The target was a HypC/HybG/HupF family hydrogenase formation chaperone from Pseudomonadota.

Target sequence: MCLAVPAQIISLDGTLAVAEMSGVKKQIDVTLTPEVVPGDWVVVHVGYALQRIDPLKAQETLAAMRTAGNLGSDAMAAS

Starting nanobody, numbered sequentially along the chain: QVQLVESGGGVVQPGRSLRLSCAASGSLSGVIFIGWYRQAPGKQRELVASILTRNGETNYADSVKGRFTISRDNSKNTMYLQMNSLKPEDTAVYYCYALKVDGGGGYIDDIYIYWGQGTQVTVSS

Predicted complex (target, then binder):
């Protein structure tokens, strides 16, 4: 299931960023979130960073996803 | 709360067309993406098409590019999926979805995903 997944911004290059999503680095588009800097957490859908998310909320969301076993895995695996 | 109601599914022969509709209501502020997923028997739900509400940019799964068109009528809070040149592999339950975020000060407080009940599309000779 391809849903919104928390990711941490690692690096930026213009409108593109490298983000870590569930232990995997991927390139995403940050056009919608021009204020983000490396270290910020965002939610990602269809390759776009949607908005910053509080780091504690991001970790809670990731923990809940691991417990539930499926919410964000499709977003990471599908493309 | 966001409510989504799909319509337009059915049984058609290969090569034919269908148009799905999704009517949205409720608290639509904060909806960032709208679109369609589908789920074939024994498979995971997959993205078909989406609209970024900010500017209307669209995204499509590779398997449907050039055949399907997503569109939106903002005055009616309705989106459409025009499905042309349908193939048997398009057989699935089609779900409209809305991805909503609520946030203050530039941060997301919560992520909400709303699904319609689904409409069956069957492409069979």
């Amino acid at each position: 299931m391809c849903l919104a997944v928390p990711a941490q911004i690692i690096s930026l290059d213009g409108t593109l960023a490298v983000a870590e999503m569930s232990g995997v680095k991927k390139q995403i588009d940050v056009t919608l979130t021009p204020e983000v800097v490396p270290g910020d957490w965002v939610v990602v859908h269809v390759g776009y960073a949607l908005q910053r998310i509080d780091p504690l909320k991001a970790q809670e969301t990731l923990a809940a996803m691991r417990t539930a076993g499926n919410l964000g895995s499709d977003a990471m695996a599908a493309s | 709360q966001v409510q989504l109601v799909e319509s337009g599914g059915g049984v058609v022969q290969p090569g034919r067309s269908l148009r799905l509709s999704c009517a949205a209501s409720g608290s639509l502020s904060g909806v960032i993406f709208i679109g369609w997923y589908r789920q074939a028997p024994g498979k995971q739900r997959e993205l078909v098409a989406s609209i970024l509400t900010r500017n209307g940019e669209t995204n499509y799964a590779d398997s449907v590019k050039g055949r399907f068109t997503i569109s939106r009528d903002n005055s009616k809070n309705t989106m459409y999926l025009q499905m042309n040149s349908l193939k048997p592999e398009d057989t699935a339950v089609y779900y409209c979805y809305a991805l909503k975020v609520d946030g203050g000060g530039g941060y997301i407080d919560d992520i909400y995903i709303y699904w319609g009940q689904g409409t069956q599309v069957t492409v069979s000779s």

All structures and binding effects described here were predicted by computer, and none was measured experimentally.

## Design 1: position 113

Ile113Val scored above the starting nanobody and became the parent sequence. This CDR3 residue packed against target Leu3 before and after the mutation. The shorter branched side chain may have fitted more comfortably, though the contacts did not explain the gain.

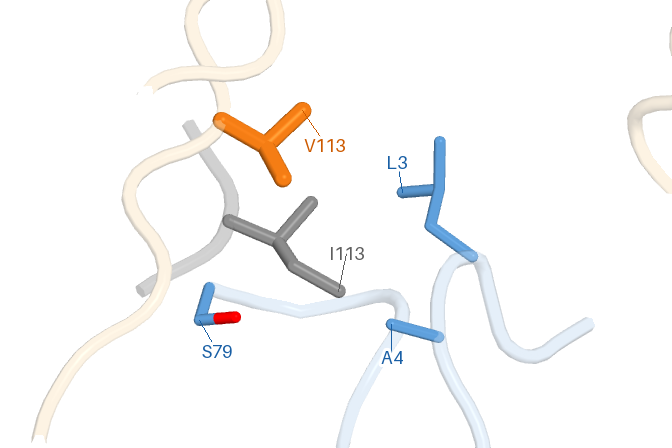
Ile113Val near target Leu3, Ala4 and Ser79, with the old side chain gray, the new one orange and target residues blue. The close-ups each come from a single predicted structure, whose polar contacts are dashed; some don't hold up in repeat predictions, and the text doesn't count them.

## Design 2: position 109

Asp109Phe ranked level with the parent sequence and was not kept. In CDR3, the aspartate had only grazed target Lys57. The phenylalanine packed on target Ile53, but binder Ile108 lost its contact there, so one hydrophobic contact may simply have replaced another.

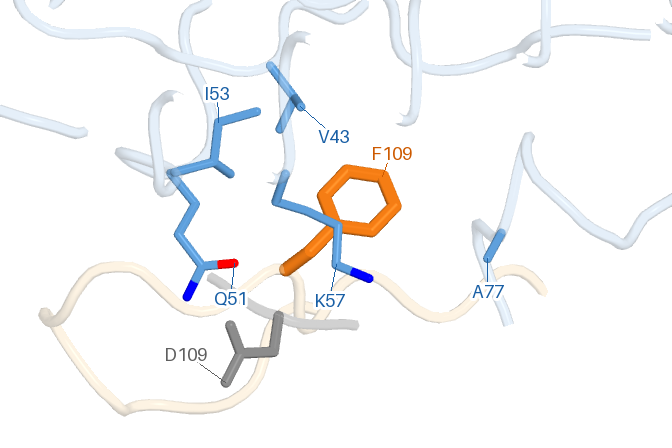
Asp109Phe among target Val43, Gln51, Ile53, Lys57 and Ala77.

## Design 3: positions 33 and 108

Phe33His + Ile108Asp was strongly disfavored by the calculation, and no reliable pose emerged. Phe33 in CDR1 had lain against target His45, Val46, Tyr48 and Leu50. Ile108 in CDR3 had packed on target Gln51 and Ile53, with a backbone hydrogen bond to Arg52. Both mutations put polar groups into largely hydrophobic packing, and either could have been responsible.

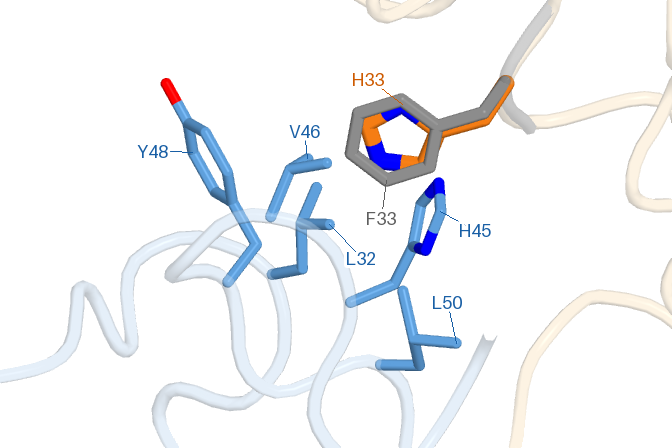
Phe33His overlaid on the parent pose, with target Leu32, His45, Val46, Tyr48 and Leu50.

## Design 4: positions 97, 102 and 106

Tyr97Arg + Asp102Thr + Gly106Glu, all in CDR3, ranked far worse and could not be placed with confidence. Tyr97 had packed on target Leu3 and His45 and hydrogen-bonded to the histidine, a role that flexible, charged arginine might fill poorly. The Gly106 backbone had bonded to target Arg52, while Asp102 had no stable contact. The individual effects could not be separated.

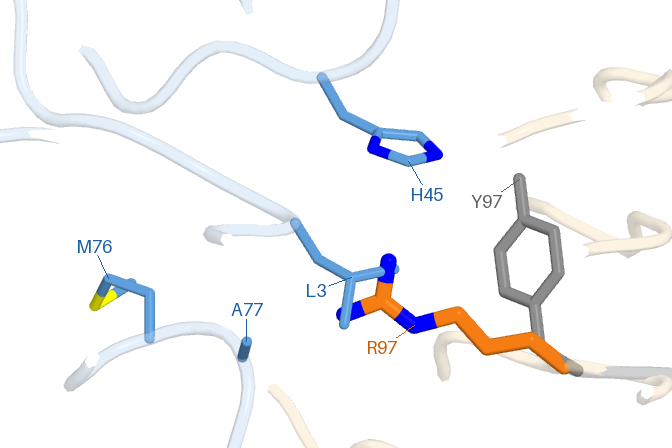
Tyr97Arg overlaid on the parent pose, with target Leu3, His45, Met76 and Ala77.

## Design 5: positions 32 and 52

Ile32Tyr + Leu52Trp scored below the parent sequence, leaving the binding mode uncertain. Ile32 in CDR1 had rested on target Leu50, and Leu52 in CDR2 on target Leu32 and Tyr48. Large aromatic rings may have crowded surfaces that had accommodated aliphatic side chains.

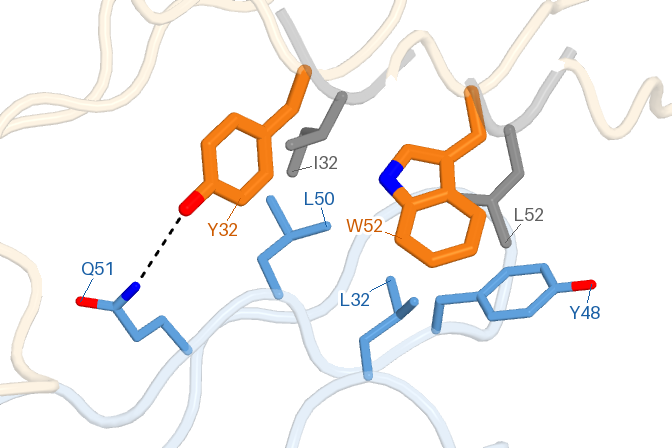
Ile32Tyr + Leu52Trp near target Leu32, Tyr48, Leu50 and Gln51.

## Design 6: positions 32 and 108

The calculation favored Ile32Lys + Ile108Val, which became the parent sequence. Lys32 only brushed target Leu50, so the isoleucine's packing there seemed dispensable. Val108 preserved the contacts with target Gln51 and Ile53 and the backbone bond to Arg52. Binder Leu99 also gained target Leu3, and binder Ile111 gained target Ala4. CDR3 may have settled more closely, but neither mutation could be credited alone.

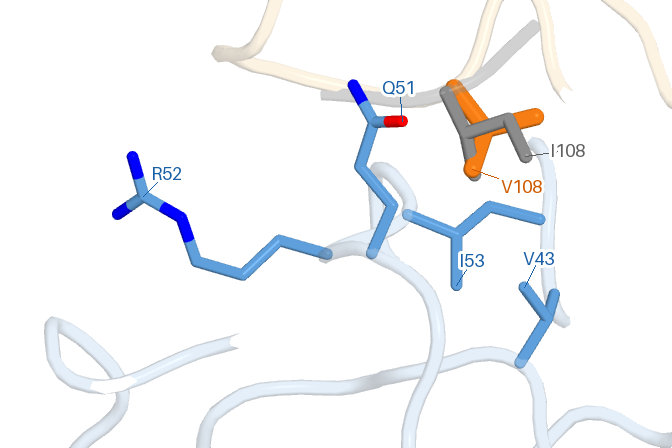
Ile108Val beside target Val43, Gln51, Arg52 and Ile53.

## Design 7: positions 103, 107 and 113

Gly103Ser + Tyr107Ser + Val113Thr ranked worse. In CDR3, Tyr107 had packed along target Arg52, Ile53 and Asp54, hydrogen-bonding to Arg52 and, through backbone, to Gln51. Serine barely reached Gln51 and Arg52. Position 103 lost a faint touch on target Gln51, while Thr113 still met target Leu3.

Binder Val108 also lost its packing on target Gln51 and its backbone bond to Arg52, and binder Asp109 its backbone bond to target Lys57. Removing the ring plausibly loosened this stretch, although it was not tested alone.

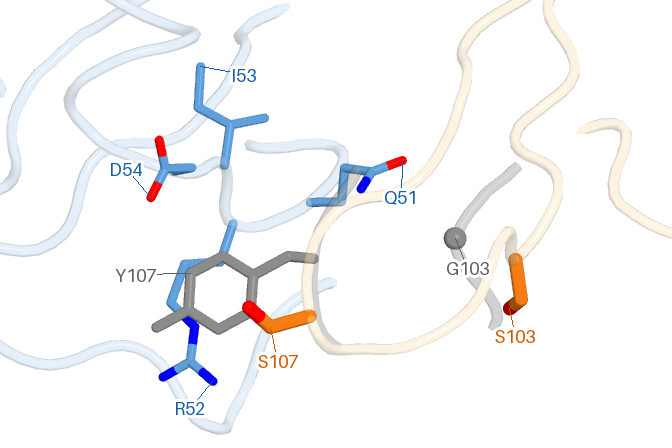
Tyr107Ser + Gly103Ser near target Gln51, Arg52, Ile53 and Asp54.

## Design 8: position 54

Arg54Gln scored about the same as the parent sequence, which stayed in place. This CDR2 residue kept its packing on target Leu32 but lost a hydrogen bond to the target Thr31 backbone, while binder Ile111 picked up target Met76. Neither that bond nor the positive charge appeared essential.

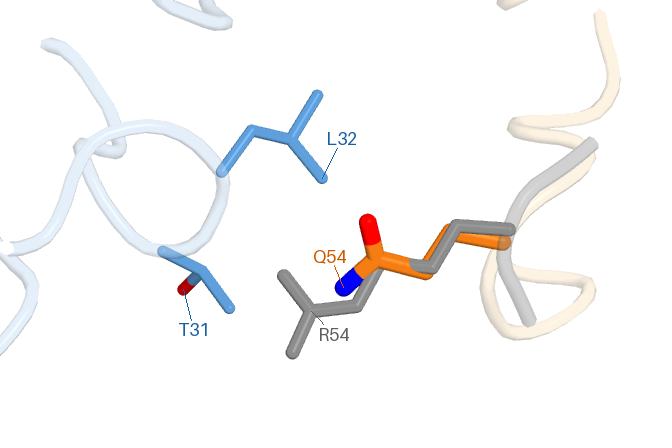
Arg54Gln beside target Thr31 and Leu32.

## Design 9: positions 101, 109 and 112

Val101Phe + Asp109Asn + Tyr112Val, all in CDR3, scored far below the parent sequence. Phe101 packed on target Leu50 and Gln51 as valine had, but binder Leu99 lost Leu50, perhaps displaced by the ring. At position 109, a backbone hydrogen bond to target Lys57 faded to a marginal contact, and position 112 lost its light touch on target Ala77. Any of these changes could have contributed.

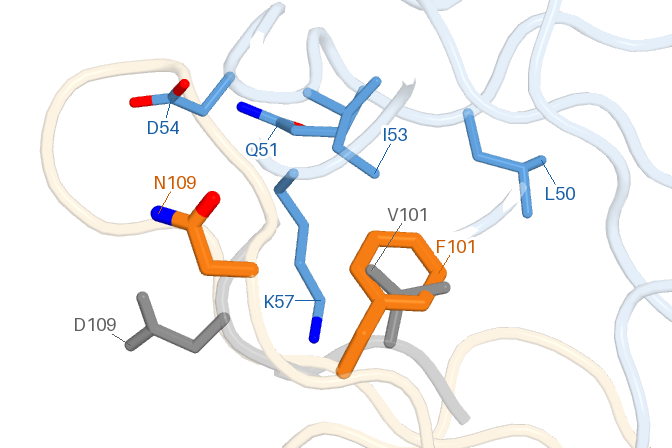
Val101Phe + Asp109Asn with target Leu50, Gln51, Ile53, Asp54 and Lys57.

## Design 10: positions 33, 52 and 57

Phe33Val + Leu52Glu + Glu57Met ranked far worse, with no dependable pose. The design removed the ring covering target His45, Val46, Tyr48 and Leu50, and put a charge where leucine had met target Leu32 and Tyr48. Methionine also could not reproduce the hydrogen bond from CDR2 Glu57 to target Tyr48. All the mutations thus altered partners of that tyrosine, which may have compounded the damage.

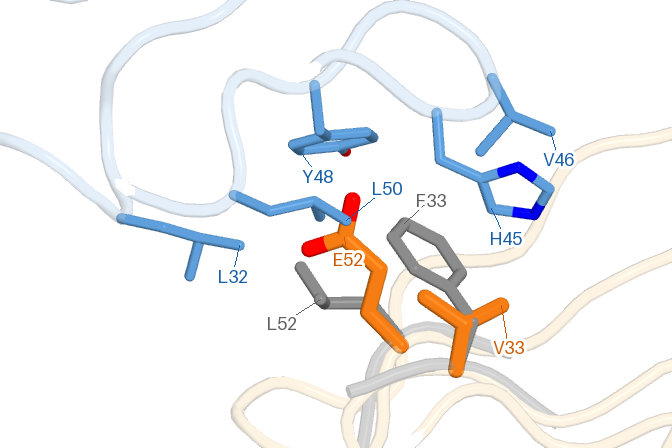
Phe33Val + Leu52Glu overlaid on the parent pose, with target Leu32, His45, Val46, Tyr48 and Leu50.

## Design 11: positions 52, 104 and 111

Leu52Asn + Gly104Glu + Ile111Leu was heavily disfavored by the calculation. Polar Asn52 lost target Leu32 and scarcely met Tyr48. In CDR3, Ile111 had packed on target Ala4 and Val43, whereas leucine only skimmed Val43, Leu50 and Met76. Binder Leu99 lost target Leu3, and position 104 made no stable contact in either form. Poorer hydrophobic packing in both loops was a likely cause.

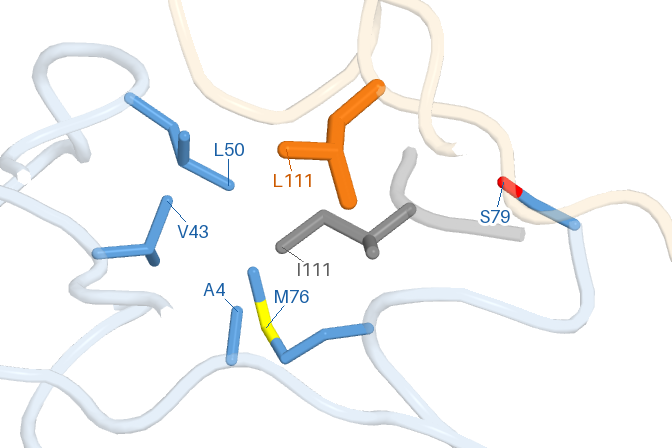
Ile111Leu among target Ala4, Val43, Leu50, Met76 and Ser79.

## Design 12: position 106

Gly106Ser alone scored below the parent sequence. The glycine had lightly touched target Gln51 and Arg52, and serine kept only the latter. The pose shifted, with binder Leu99 losing target Leu3 and binder Val101 losing target Leu50 and Gln51. Glycine may have allowed a CDR3 backbone shape that a side chain hindered.

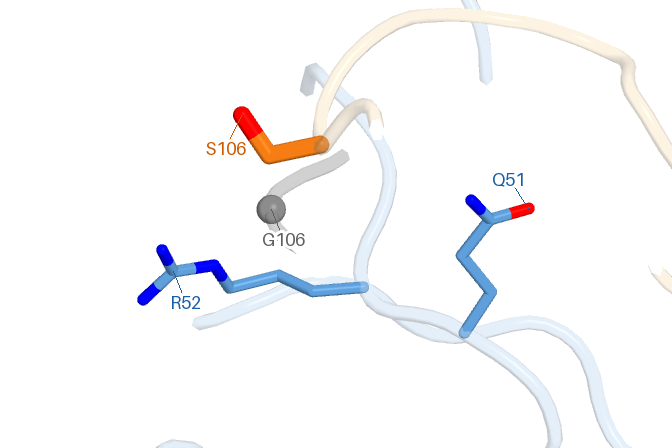
Gly106Ser beside target Gln51 and Arg52.

## Design 13: positions 33 and 54

Phe33Tyr + Arg54Glu ranked worse. Tyr33 added a hydrogen bond to the target His45 backbone and still packed on His45, Val46 and Leu50, but lost Tyr48. Glu54 retained target Leu32 without the bond to Thr31. Binder Leu99 and Val101 both lost target Leu50. The added hydroxyl may have disturbed this cluster, though the charge reversal could also have mattered.

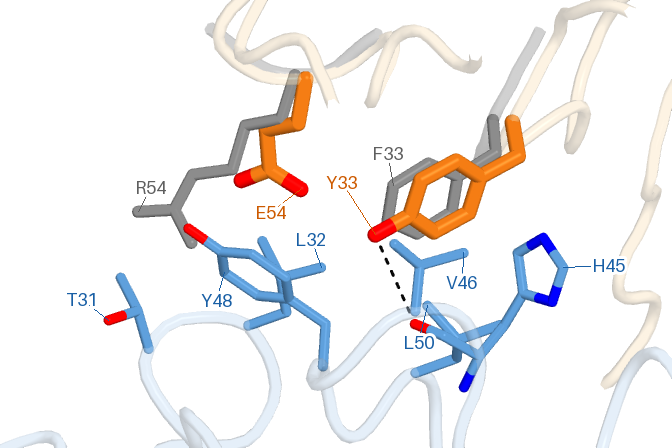
Phe33Tyr + Arg54Glu with target Thr31, Leu32, His45, Val46, Tyr48 and Leu50.

## Design 14: positions 107 and 112

The calculation disfavored Tyr107Leu + Tyr112Val. Leu107 merely grazed target Gln51, giving up the tyrosine's hydrogen bonds and its packing on target Arg52 through Asp54. Val112 lost the faint contact with target Ala77. The pose moved, separating binder Arg54, Val101 and Val108 from target Leu32, Leu50 and Gln51, respectively. Together with design 7, this suggested that Tyr107 anchored the loop, although both designs carried other mutations.

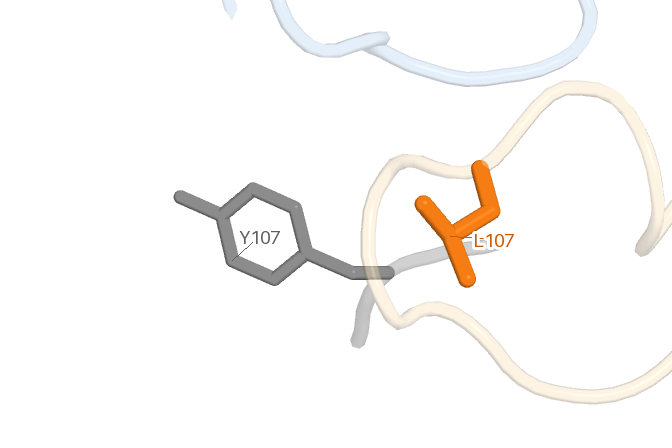
Tyr107Leu with the parent binder overlaid on the new pose, where no target residue was near enough to draw.

## Design 15: positions 52, 57 and 101

Leu52Val + Glu57Asp + Val101Ile scored above the parent sequence and replaced it. Val52 kept target Leu32 and Tyr48, and Ile101 kept target Leu50 and Gln51. Asp57 preserved the hydrogen bond to target Tyr48 and also packed against it, despite lying near the like charge of target Asp29. Shorter CDR2 side chains may have seated that tyrosine better, but no mutation was isolated.

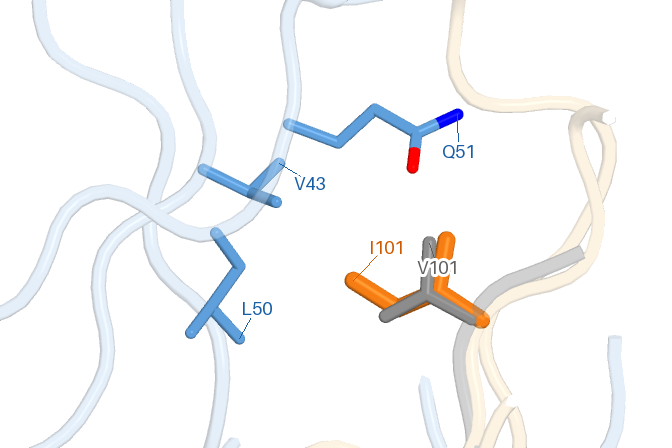
Val101Ile beside target Val43, Leu50 and Gln51.

## Design 16: position 52

Val52Ile ranked far worse and was discarded. Both residues packed on target Leu32 and Tyr48, so the contacts did not explain the drop. Size alone was an unlikely reason, since equally large leucine had been tolerated in earlier parent sequences. Side-chain shape or the changed neighbors may have mattered.

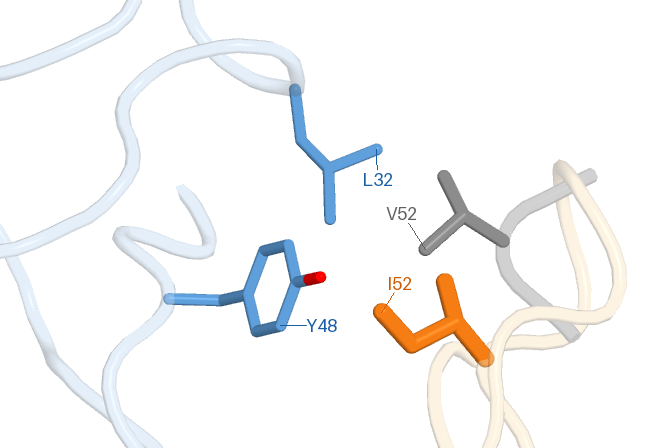
Val52Ile beside target Leu32 and Tyr48.

## What the predictions favored

Design 15 was the best overall, ranking far better than the start with a moderately confident predicted interface. It carried Ile32Lys + Leu52Val + Glu57Asp + Val101Ile + Ile108Val + Ile113Val.

Final sequence: QVQLVESGGGVVQPGRSLRLSCAASGSLSGVKFIGWYRQAPGKQRELVASIVTRNGDTNYADSVKGRFTISRDNSKNTMYLQMNSLKPEDTAVYYCYALKIDGGGGYVDDIYVYWGQGTQVTVSS

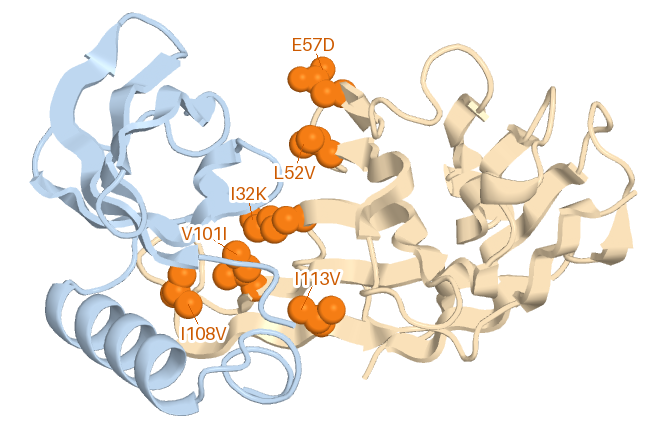
The final complex, with the target pale blue, the binder pale orange and side chains that differ from the start as orange spheres.

The predictions favored hydrophobic coverage of target His45, Val46, Tyr48 and Leu50 by binder Phe33, supported by Tyr97, Leu99 and Ile101. Around target Tyr48, they favored compact Val52 and hydrogen-bonding Asp57. Along target Gln51 through Asp54, the preferred binder stretch had flexible Gly106, aromatic Tyr107 and a small branched Val108 that kept its backbone bond to target Arg52. Near the target's N-terminus, binder Ile111 covered Ala4, while Val113 and framework Tyr37, Arg45 and Trp115 covered Met1 and Leu3 between them.

Binder positions 32, 54 and 109 tolerated lysine, glutamine and phenylalanine, respectively. The clearest mutations to avoid were Gly106Ser and Val52Ile, each disfavored alone. Combined mutations also argued, less directly, against replacing Phe33, Tyr97, Tyr107 or Ile111, putting polar residues at 52 or 108, and adding large rings at 52 or 101. Predicted binding improved when the main anchors were preserved and the side chains around them were adjusted.